# An antibody at a helix-loop-helix site

A methionine sat in a short loop between two helices, with a glycine beside it and a mixture of hydrophobic and charged side chains nearby. This site belonged to the target, a gene transfer agent family protein from Asticcacaulis. The binder was an antibody Fv, varied one mutation at a time, with each variant compared against the incumbent, the best design up to that point. All structures and binding effects here were predicted, and none was measured.

Target sequence: MSASDTPLINKARGEVVACIGGKDLRLCVTLKALAELETHFDVTGFEALAAKLATMGAKDVWAVLKALVLDEIELPVLHISLAEAIEAIVAAFRAMNDD

Starting design: VH: QVQLVQSGAEVKKPGASVKVSCKASGYNFEAGVIHWVRQAPGQGLEWMGWIFPLAGVTNYAQKVQGRVTMTADTSTSTAYMDLRSLRSDDTAVYYCARNLYGFGLDVWGQGTTVTVSS VL: DIVMTQTPLSLSVTPGQPASISCKSSQSLLNRYGNTYLYWYLQKPGQPPQLLIYEVSNRASGVPDRFSGSGSGTDFTLKISRVEAEDVGIYYCMQGHGGTGTFGQGTKVEIK

Predicted structure:
């Protein structure tokens, strides 16, 4: 991550920065993101969604990450480890819960 | 150096309860899912359930449903498994293990021996 | 729920020879998004289990390349191309489909 290129975020809205594939990206659990995830996992409501997140496979991780990234970027062009993706996802959901 | 360190051995009477702890270190505790797996003497592995610390969501094996409660304390990075109404066939080594999505149970605790006898 | 059946339950192998373990599930372990929830574990004598293979065919970190997994749907195989003394123990397949877990009965591998 580059300190001089760190994106500005609105922490009160639950936005976070995560270093993913060598880039600082903005993530947020928005209403749009939640709707996309509910569609992806075919569930309604956060409790049911959390159960799906707890049991998701490797391919689901990428769909979740994509839903949370605010920046316009093609994630497949980044060299992203599964561990990086998981840590970024957790940071975003944690920020949502901290308020 | 991801580690899961479990509480010590327990000896219990039938009808009692046992609470086993599993302290995690070396990773973000909320990032993983903690599974509990037991192994009766001379027997195979038996899955008991999991807890997702980030959301506090659990799922239990049907065989122990109603007798088990799994909890997590994110401030101490510790998971707990509380098994009630113990029977002699609950005698086993109880393991906690981390599931890091897609990777399966990649880190295991050392095991906690629980002996249930009259 | 999902039954996992391993064969054989016991193997006695001459050092350096191959070994093969079959695991069959009562239901497909493939979800609608392309994940196949099949895992292999080794429990060496006196130790906790350790992960060998995740999602059918991927070796866990530090696992030698003599271990390989294959299969699809309901039929899965673990192969050891050349069994070494350190490979002694009990091998378990496990399913993680639908948010639950089930282990196979275990296959004990010994050196003869």
């Amino acid at each position: 991550m580059s300190a001089s290129d760190t994106p500005l975020i609105n922490k009160a809205r639950g936005e976070v920065v995560a270093c993913i594939g060598g880039k600082d990206l903005r993530l947020c659990v928005t209403l749009k993101a939640l709707a996309e995830l509910e569609t992806h996992f075919d569930v309604t409501g956060f409790e049911a969604l959390a159960a799906k997140l707890a049991t998701m496979g490797a391919k689901d991780v990428w769909a979740v990450l994509k839903a949370l990234v605010l920046d316009e970027i093609e994630l497949p062009v980044l060299h992203i480890s599964l561990a990086e993706a998981i840590e970024a996802i957790v940071a975003a959901f944690r920020a949502m819960n901290d308020d | 150096q991801v580690q899961l360190v479990q509480s010590g051995a327990e000896v219990k009477k039938p009808g009692a309860s046992v609470k086993v702890s599993c302290k995690a270190s070396g990773y973000n505790f909320e990032a993983g899912v903690i599974h509990w797996v037991r192994q009766a003497p001379g027997q195979g592995l038996e899955w008991m359930g999991w807890i997702f610390p980030l959301a506090g969501v659990t799922n239990y094996a049907q065989k122990v449903q109603g007798r088990v409660t799994m909890t997590a304390d994110t401030s101490t990075s510790t998971a707990y498994m509380d098994l009630r109404s113990l029977r002699s066939d609950d005698t086993a080594v109880y393991y906690c293990a981390r599931n890091l999505y897609g990777f399966g149970l990649d880190v295991w605790g050392q095991g906690t021996t629980v002996t249930v006898s009259s | 729920d999902i039954v996992m059946t391993q064969t054989p339950l016991s193997l006695s192998v001459t050092p350096g020879q191959p070994a093969s373990i079959s695991c069959k599930s009562s239901q497909s372990l493939l979800n609608r998004y392309g994940n196949t929830y099949l895992y292999w574990y080794l429990q060496k004598p006196g130790q906790p289990p350790q992960l060998l293979i995740y999602e059918v065919s991927n070796r866990a970190s530090g696992v030698p390349d003599r271990f390989s997994g294959s299969g699809s749907g309901t039929d899965f195989t673990l192969k050891i191309s050349r069994v070494e003394a350190e490979d002694v123990g009990i091998y378990y397949c496990m399913q993680g489909h639908g948010g639950t877990g089930t282990f196979g009965q275990g296959t004990k591998v010994e050196i003869k």

Numbering runs sequentially along each chain, without an antibody numbering scheme. Binder residues carry VH or VL, and the others belong to the target.

## CDR-H1 and CDR-H3 at Ile86

VH p.Ala31Leu enlarged a CDR-H1 alanine that only grazed the target's Ile86 and Val90. With leucine on the binder, predicted binding went down against the starting design, which remained the incumbent. The variant had no reliable pose, so its contacts could not be read. There may have been room beside this helix for a methyl group but little more.

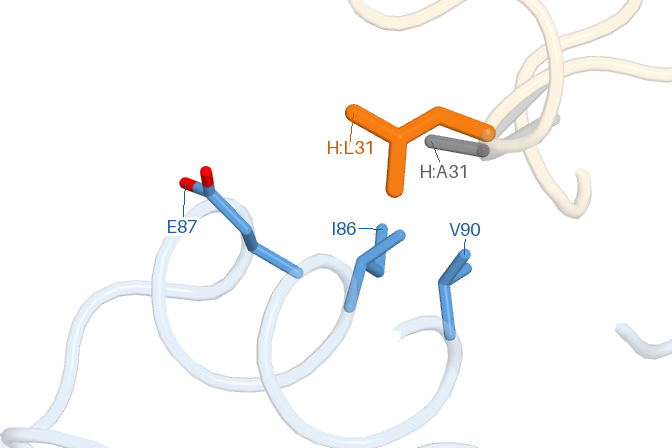
VH p.Ala31Leu, with the old side chain in gray, the new one in orange, and target Ile86, Glu87 and Val90 in blue. Throughout, dashed lines are the polar contacts of just the one model drawn; the text goes by what most predictions agree on, which may be fewer bonds.

VH p.Tyr101Ile replaced a CDR-H3 tyrosine that lay against Ala54, Ile86 and the loop methionine, Met56. Swapping in isoleucine was predicted to leave the antibody a stronger binder, and this variant became the incumbent. Isoleucine kept Met56 and Ile86 while letting go of Ala54. A compact, branched side chain probably fitted between those aliphatic residues more comfortably than a broad ring, even though it reached less of the target.

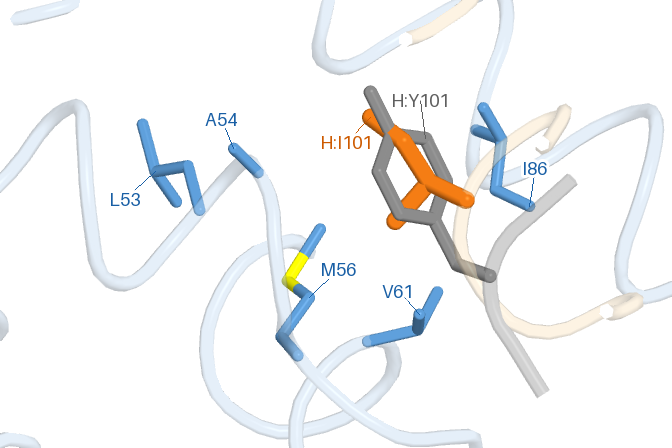
VH p.Tyr101Ile among target Leu53, Ala54, Met56, Val61 and Ile86.

## The light chain around Gly57

VL p.Glu55Trp changed a CDR-L2 glutamate that hydrogen-bonded to the backbone of Ala58. The variant's affinity was estimated to be lower than the incumbent's. Tryptophan rested on Gly57 and Ala58 without making that bond. Nearby, VL Gly34 lost its backbone bond to Lys59, and VL Asn35 came away from Gly57 and the Ala58 backbone. Ala58 lay at the start of a helix, where exposed backbone NH groups often welcome a carboxylate, and added packing was apparently a poor substitute.

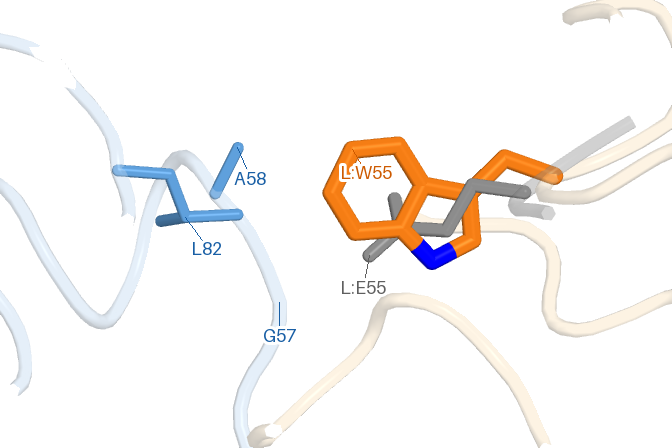
VL p.Glu55Trp beside target Gly57, Ala58 and Leu82.

VL p.Asn31His altered a CDR-L1 asparagine in only glancing contact with Asp60. Applied to the incumbent, it disfavored binding in the model. Histidine merely brushed Lys52, while VL Asn35 lost its packing against Gly57 and its bonds to the backbone of Ala58 and Lys59. The original asparagine may therefore have mattered indirectly, by helping to hold CDR-L1 in shape.

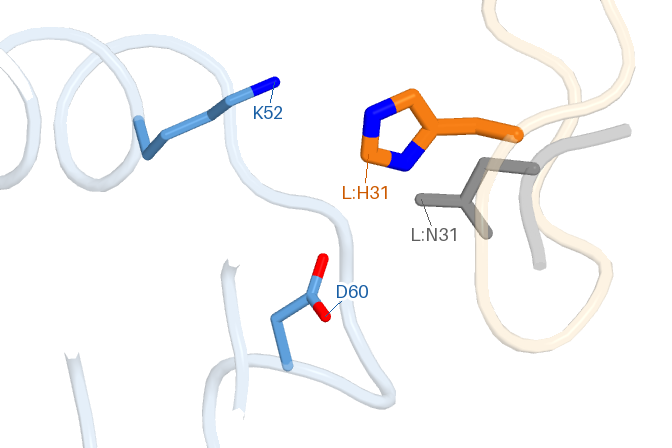
VL p.Asn31His with target Lys52 and Asp60.

VL p.Tyr37Asn shortened a tyrosine that covered Gly57 and hydrogen-bonded to the backbone of Thr55 and Gly57. This variant was expected to bind less tightly than the incumbent. Asparagine scarcely reached either residue, and elsewhere VH Phe103 left Ile86 as VH Val57 picked up Ala50. Glycine leaves its backbone accessible to a flat ring, and asparagine, although able to hydrogen-bond, was probably too short to take over the job.

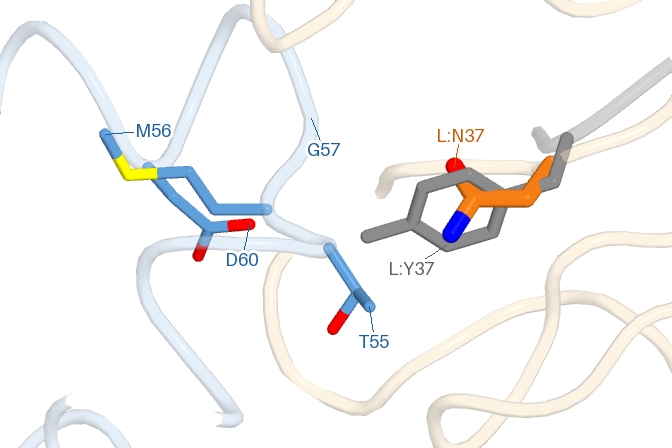
VL p.Tyr37Asn next to target Thr55, Met56, Gly57 and Asp60.

## The patch from Leu53 to Met56

VH p.Ile101Phe put a ring in place of the isoleucine nestled against Met56 and Ile86. Computed binding after the mutation was far weaker, and isoleucine stayed. The complex could not be modelled with confidence. Both aromatic residues at this position ranked below isoleucine, suggesting that shape mattered more than hydrophobicity alone. The contacts did not explain why tyrosine had supported a pose when phenylalanine did not.

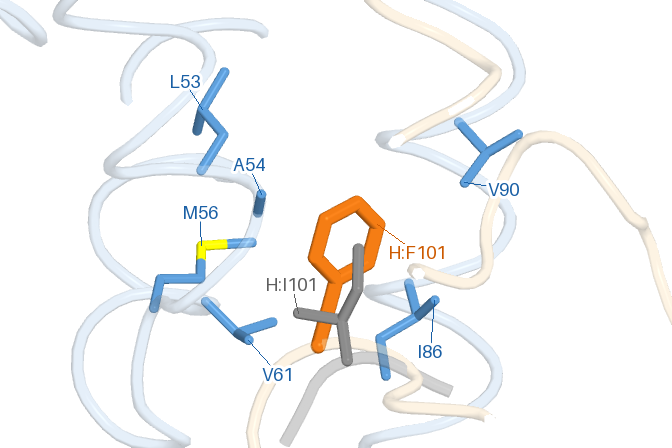
VH p.Ile101Phe among target Leu53, Ala54, Met56, Val61, Ile86 and Val90.

VH p.Phe52Met exchanged the CDR-H2 phenylalanine that pressed on Leu53 and Ala54 for a flexible chain. With this mutation, predicted binding fell relative to the incumbent. Methionine held Ala54 but not Leu53. VH Glu30 gained packing on Arg94 and VL Arg32 bonded to the Thr39 backbone, while VL Tyr37 stopped packing against Gly57. The rigid ring likely covered this stretch of helix more fully than methionine could.

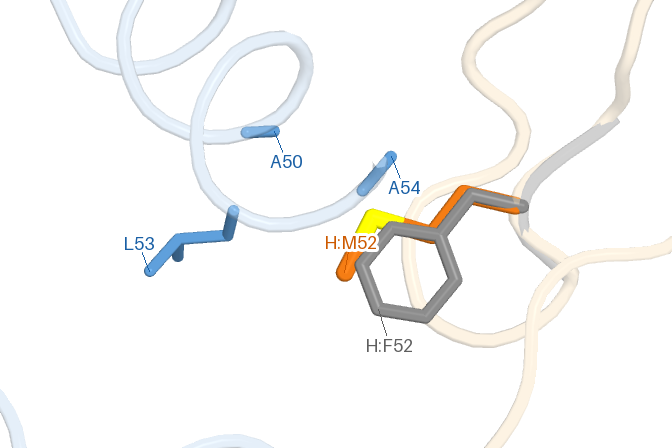
VH p.Phe52Met facing target Ala50, Leu53 and Ala54.

## CDR-L2 and CDR-L3 on either side of the loop

VL p.Glu55Arg reversed the charge of the glutamate bonded to the Ala58 backbone. Swapping in arginine was predicted to make the antibody a much weaker binder. No trustworthy pose emerged. Arginine's side chain donates hydrogen bonds where glutamate's accepts them, and its positive charge would probably be unwelcome at the amino end of a helix.

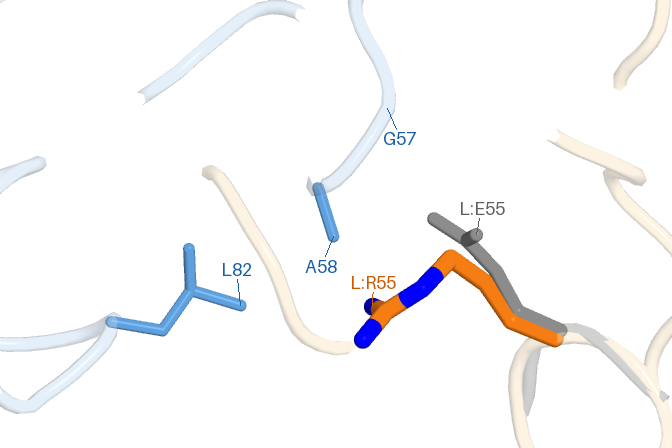
VL p.Glu55Arg laid onto the earlier design's pose, with target Gly57, Ala58 and Leu82.

VL p.Gly99Leu added a side chain to a CDR-L3 glycine that just skimmed Thr55. Affinity was estimated to be close to that of the incumbent, which was retained. Leucine settled against Ala51 and Thr55, and new hydrogen bonds linked VH Asn28 to Glu87 and VL Arg32 to the Thr39 backbone. However, VH Ala31 lost its packing on Val90, as did VH Phe103 on Ile86. The gains and losses may simply have cancelled.

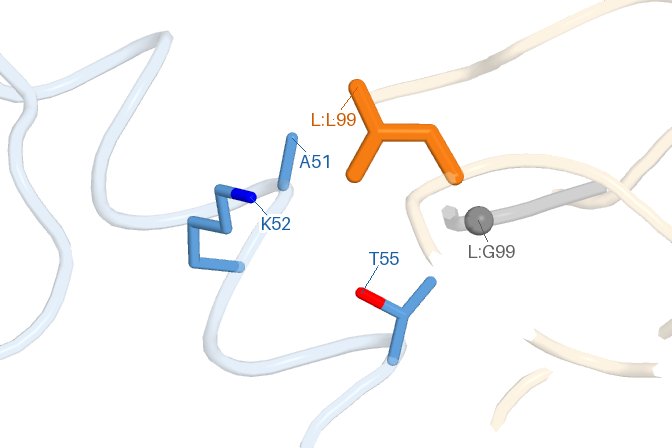
VL p.Gly99Leu near target Ala51, Lys52 and Thr55.

VL p.Glu55Val placed a small hydrophobic residue where glutamate met the Ala58 backbone. Applied to the incumbent, it strongly disfavored predicted binding. The resulting pose was too uncertain to interpret. Tryptophan, arginine and valine differ widely in size and charge, yet none has a side chain that can accept glutamate's hydrogen bond, which seemed the simplest common explanation.

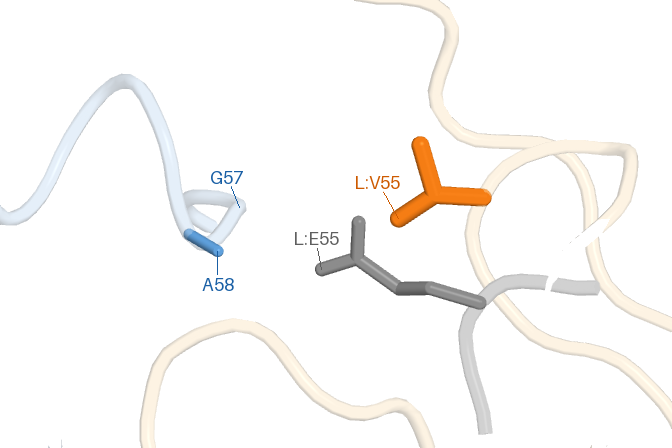
VL p.Glu55Val beside target Gly57 and Ala58.

## The Ile86 helix and the His40 edge

VH p.Leu100Lys introduced a charge at a CDR-H3 leucine that lightly touched Ile86. The variant was expected to bind far less tightly than the incumbent. It yielded no dependable structure, and so slight an original contact did not explain the size of the effect. Lysine may have been costly to shield from water despite the nearby Glu87, or leucine may have supported the conformation of CDR-H3.

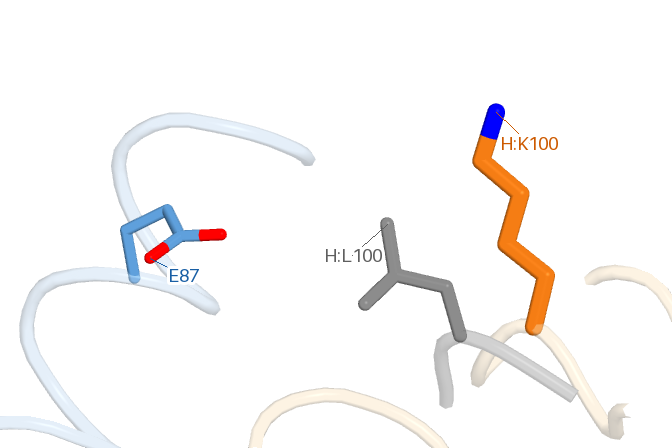
VH p.Leu100Lys with target Glu87.

VL p.Tyr33His changed a CDR-L1 tyrosine that leaned on His40 and Asp60 and hydrogen-bonded to the His40 backbone. Modelled binding afterwards was stronger, and the mutation joined VH Ile101 in the incumbent. Histidine preserved the interactions with His40 and formed a hydrogen bond to Asp60. Across the interface, VH Val57 shifted from Ala51 to Glu47 and Ala50. The imidazole's nitrogens probably let it bridge the backbone and a carboxylate that tyrosine had only rested against.

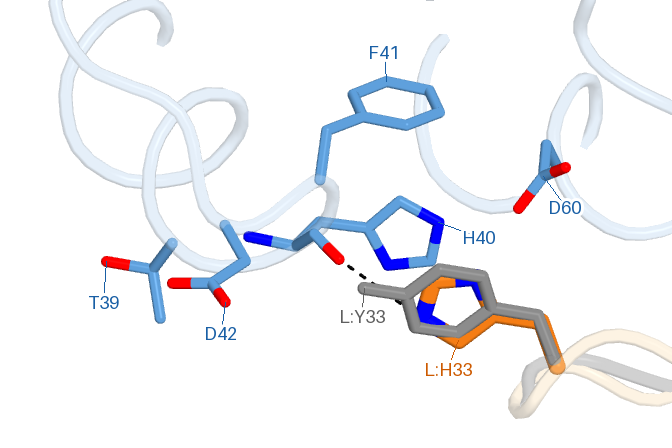
VL p.Tyr33His among target Thr39, His40, Phe41, Asp42 and Asp60.

VH p.Phe103Val trimmed a CDR-H3 phenylalanine that spanned Leu82 and Ile86. With valine on the binder, predicted binding went up, and the variant became the incumbent. Valine retained only Leu82, but the neighboring VH Gly102 made a backbone-to-backbone hydrogen bond with Met56. VH Ala55 also met Phe46, and VH Val57 returned from Glu47 and Ala50 to Ala51. Removing bulk plausibly let CDR-H3 sit closer to the target's loop.

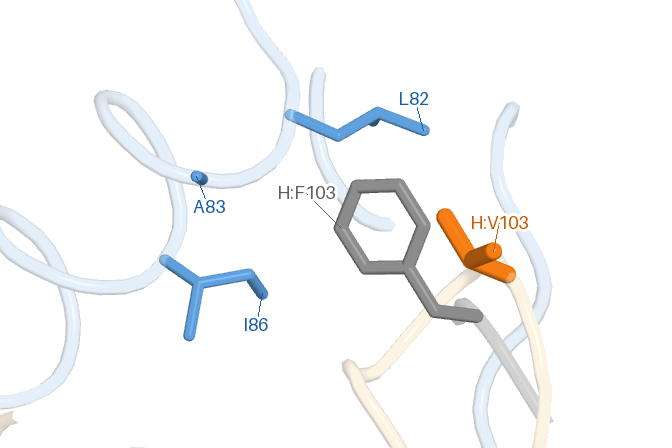
VH p.Phe103Val alongside target Leu82, Ala83 and Ile86.

## The helices flanking Met56

VL p.Asn35Arg replaced a CDR-L1 asparagine that lay against Gly57 and hydrogen-bonded to Asp60 and the backbone of Ala58 and Lys59. Swapping in arginine left a far weaker binder in the prediction, and the mutation was dropped. Its binding geometry remained unresolved. Although arginine could in principle pair with Asp60, it probably could not stand in for a short amide that both donates and accepts hydrogen bonds.

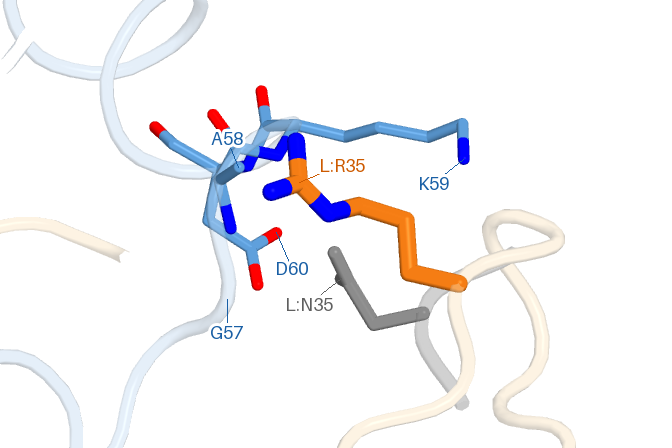
VL p.Asn35Arg laid onto the earlier design's pose, with target Gly57, Ala58, Lys59 and Asp60.

VH p.Phe52Arg put a charged side chain where phenylalanine covered Leu53 and Ala54. This variant's affinity was estimated to be far lower than the incumbent's, so phenylalanine stayed. No convincing pose was obtained. Together with the methionine variant, the result suggested a nonpolar patch that preferred a ring, accepted a flexible hydrophobic chain at a cost, and tolerated charge poorly.

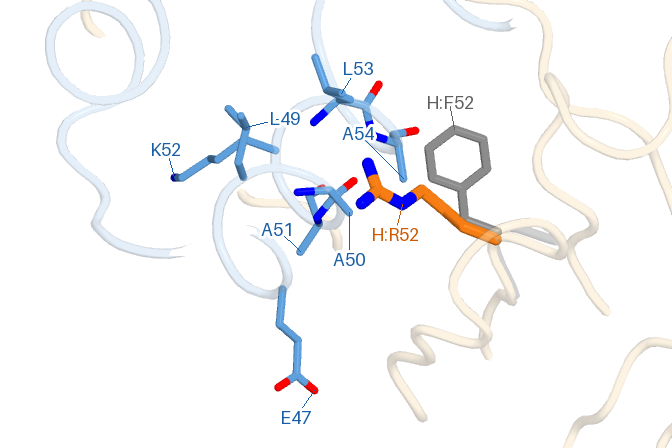
VH p.Phe52Arg laid onto the earlier design's pose, with target residues including Glu47, Ala50, Leu53 and Ala54.

## The interface as a whole

The best design overall carried VH p.Tyr101Ile, VH p.Phe103Val and VL p.Tyr33His, and its predicted binding was far better than that of the start. Its interface was modelled with confidence, though whether it really binds is unknown.

Final design: VH: QVQLVQSGAEVKKPGASVKVSCKASGYNFEAGVIHWVRQAPGQGLEWMGWIFPLAGVTNYAQKVQGRVTMTADTSTSTAYMDLRSLRSDDTAVYYCARNLIGVGLDVWGQGTTVTVSS VL: DIVMTQTPLSLSVTPGQPASISCKSSQSLLNRHGNTYLYWYLQKPGQPPQLLIYEVSNRASGVPDRFSGSGSGTDFTLKISRVEAEDVGIYYCMQGHGGTGTFGQGTKVEIK

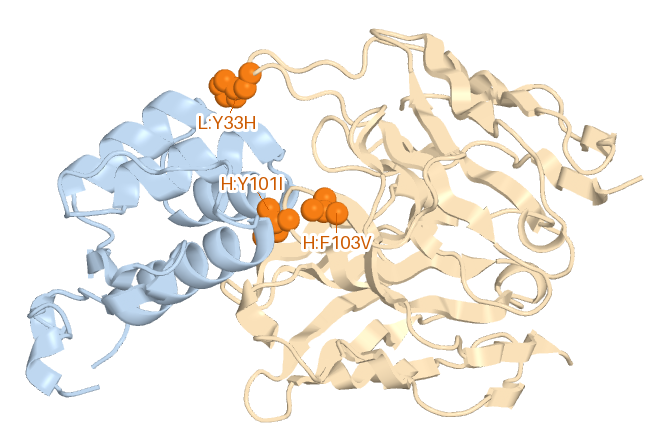
The whole final complex, with the target in pale blue, the binder in pale orange, and side chains that differ from the start as orange spheres.

On the hydrophobic side of the site, the predictions favored side chains matched to the local shape. These were isoleucine at VH 101 against Met56 and Ile86, valine at VH 103 against Leu82, and phenylalanine at VH 52 over Leu53 and Ala54, with the backbone of VH Gly102 bonded to Met56. They also favored keeping VH 31 small and VH 100 nonpolar. VH Trp50 and VH Leu54 added packing, and VH Glu30 formed a salt bridge with Arg94, but no variant tested these positions.

On the polar side, the predictions favored well-placed hydrogen bonds, largely to the target's backbone: glutamate at VL 55 for Ala58, asparagine at VL 35 for Ala58 through Asp60, tyrosine at VL 37 for Gly57, and histidine at VL 33 between His40 and Asp60, with VL Asn31 as a likely support. The changes to avoid were aromatic bulk at VH 101 and VH 103, positive charge at VH 52 and VH 100, and giving up the light chain's bonds to the target's backbone in exchange for more packing or a new charge.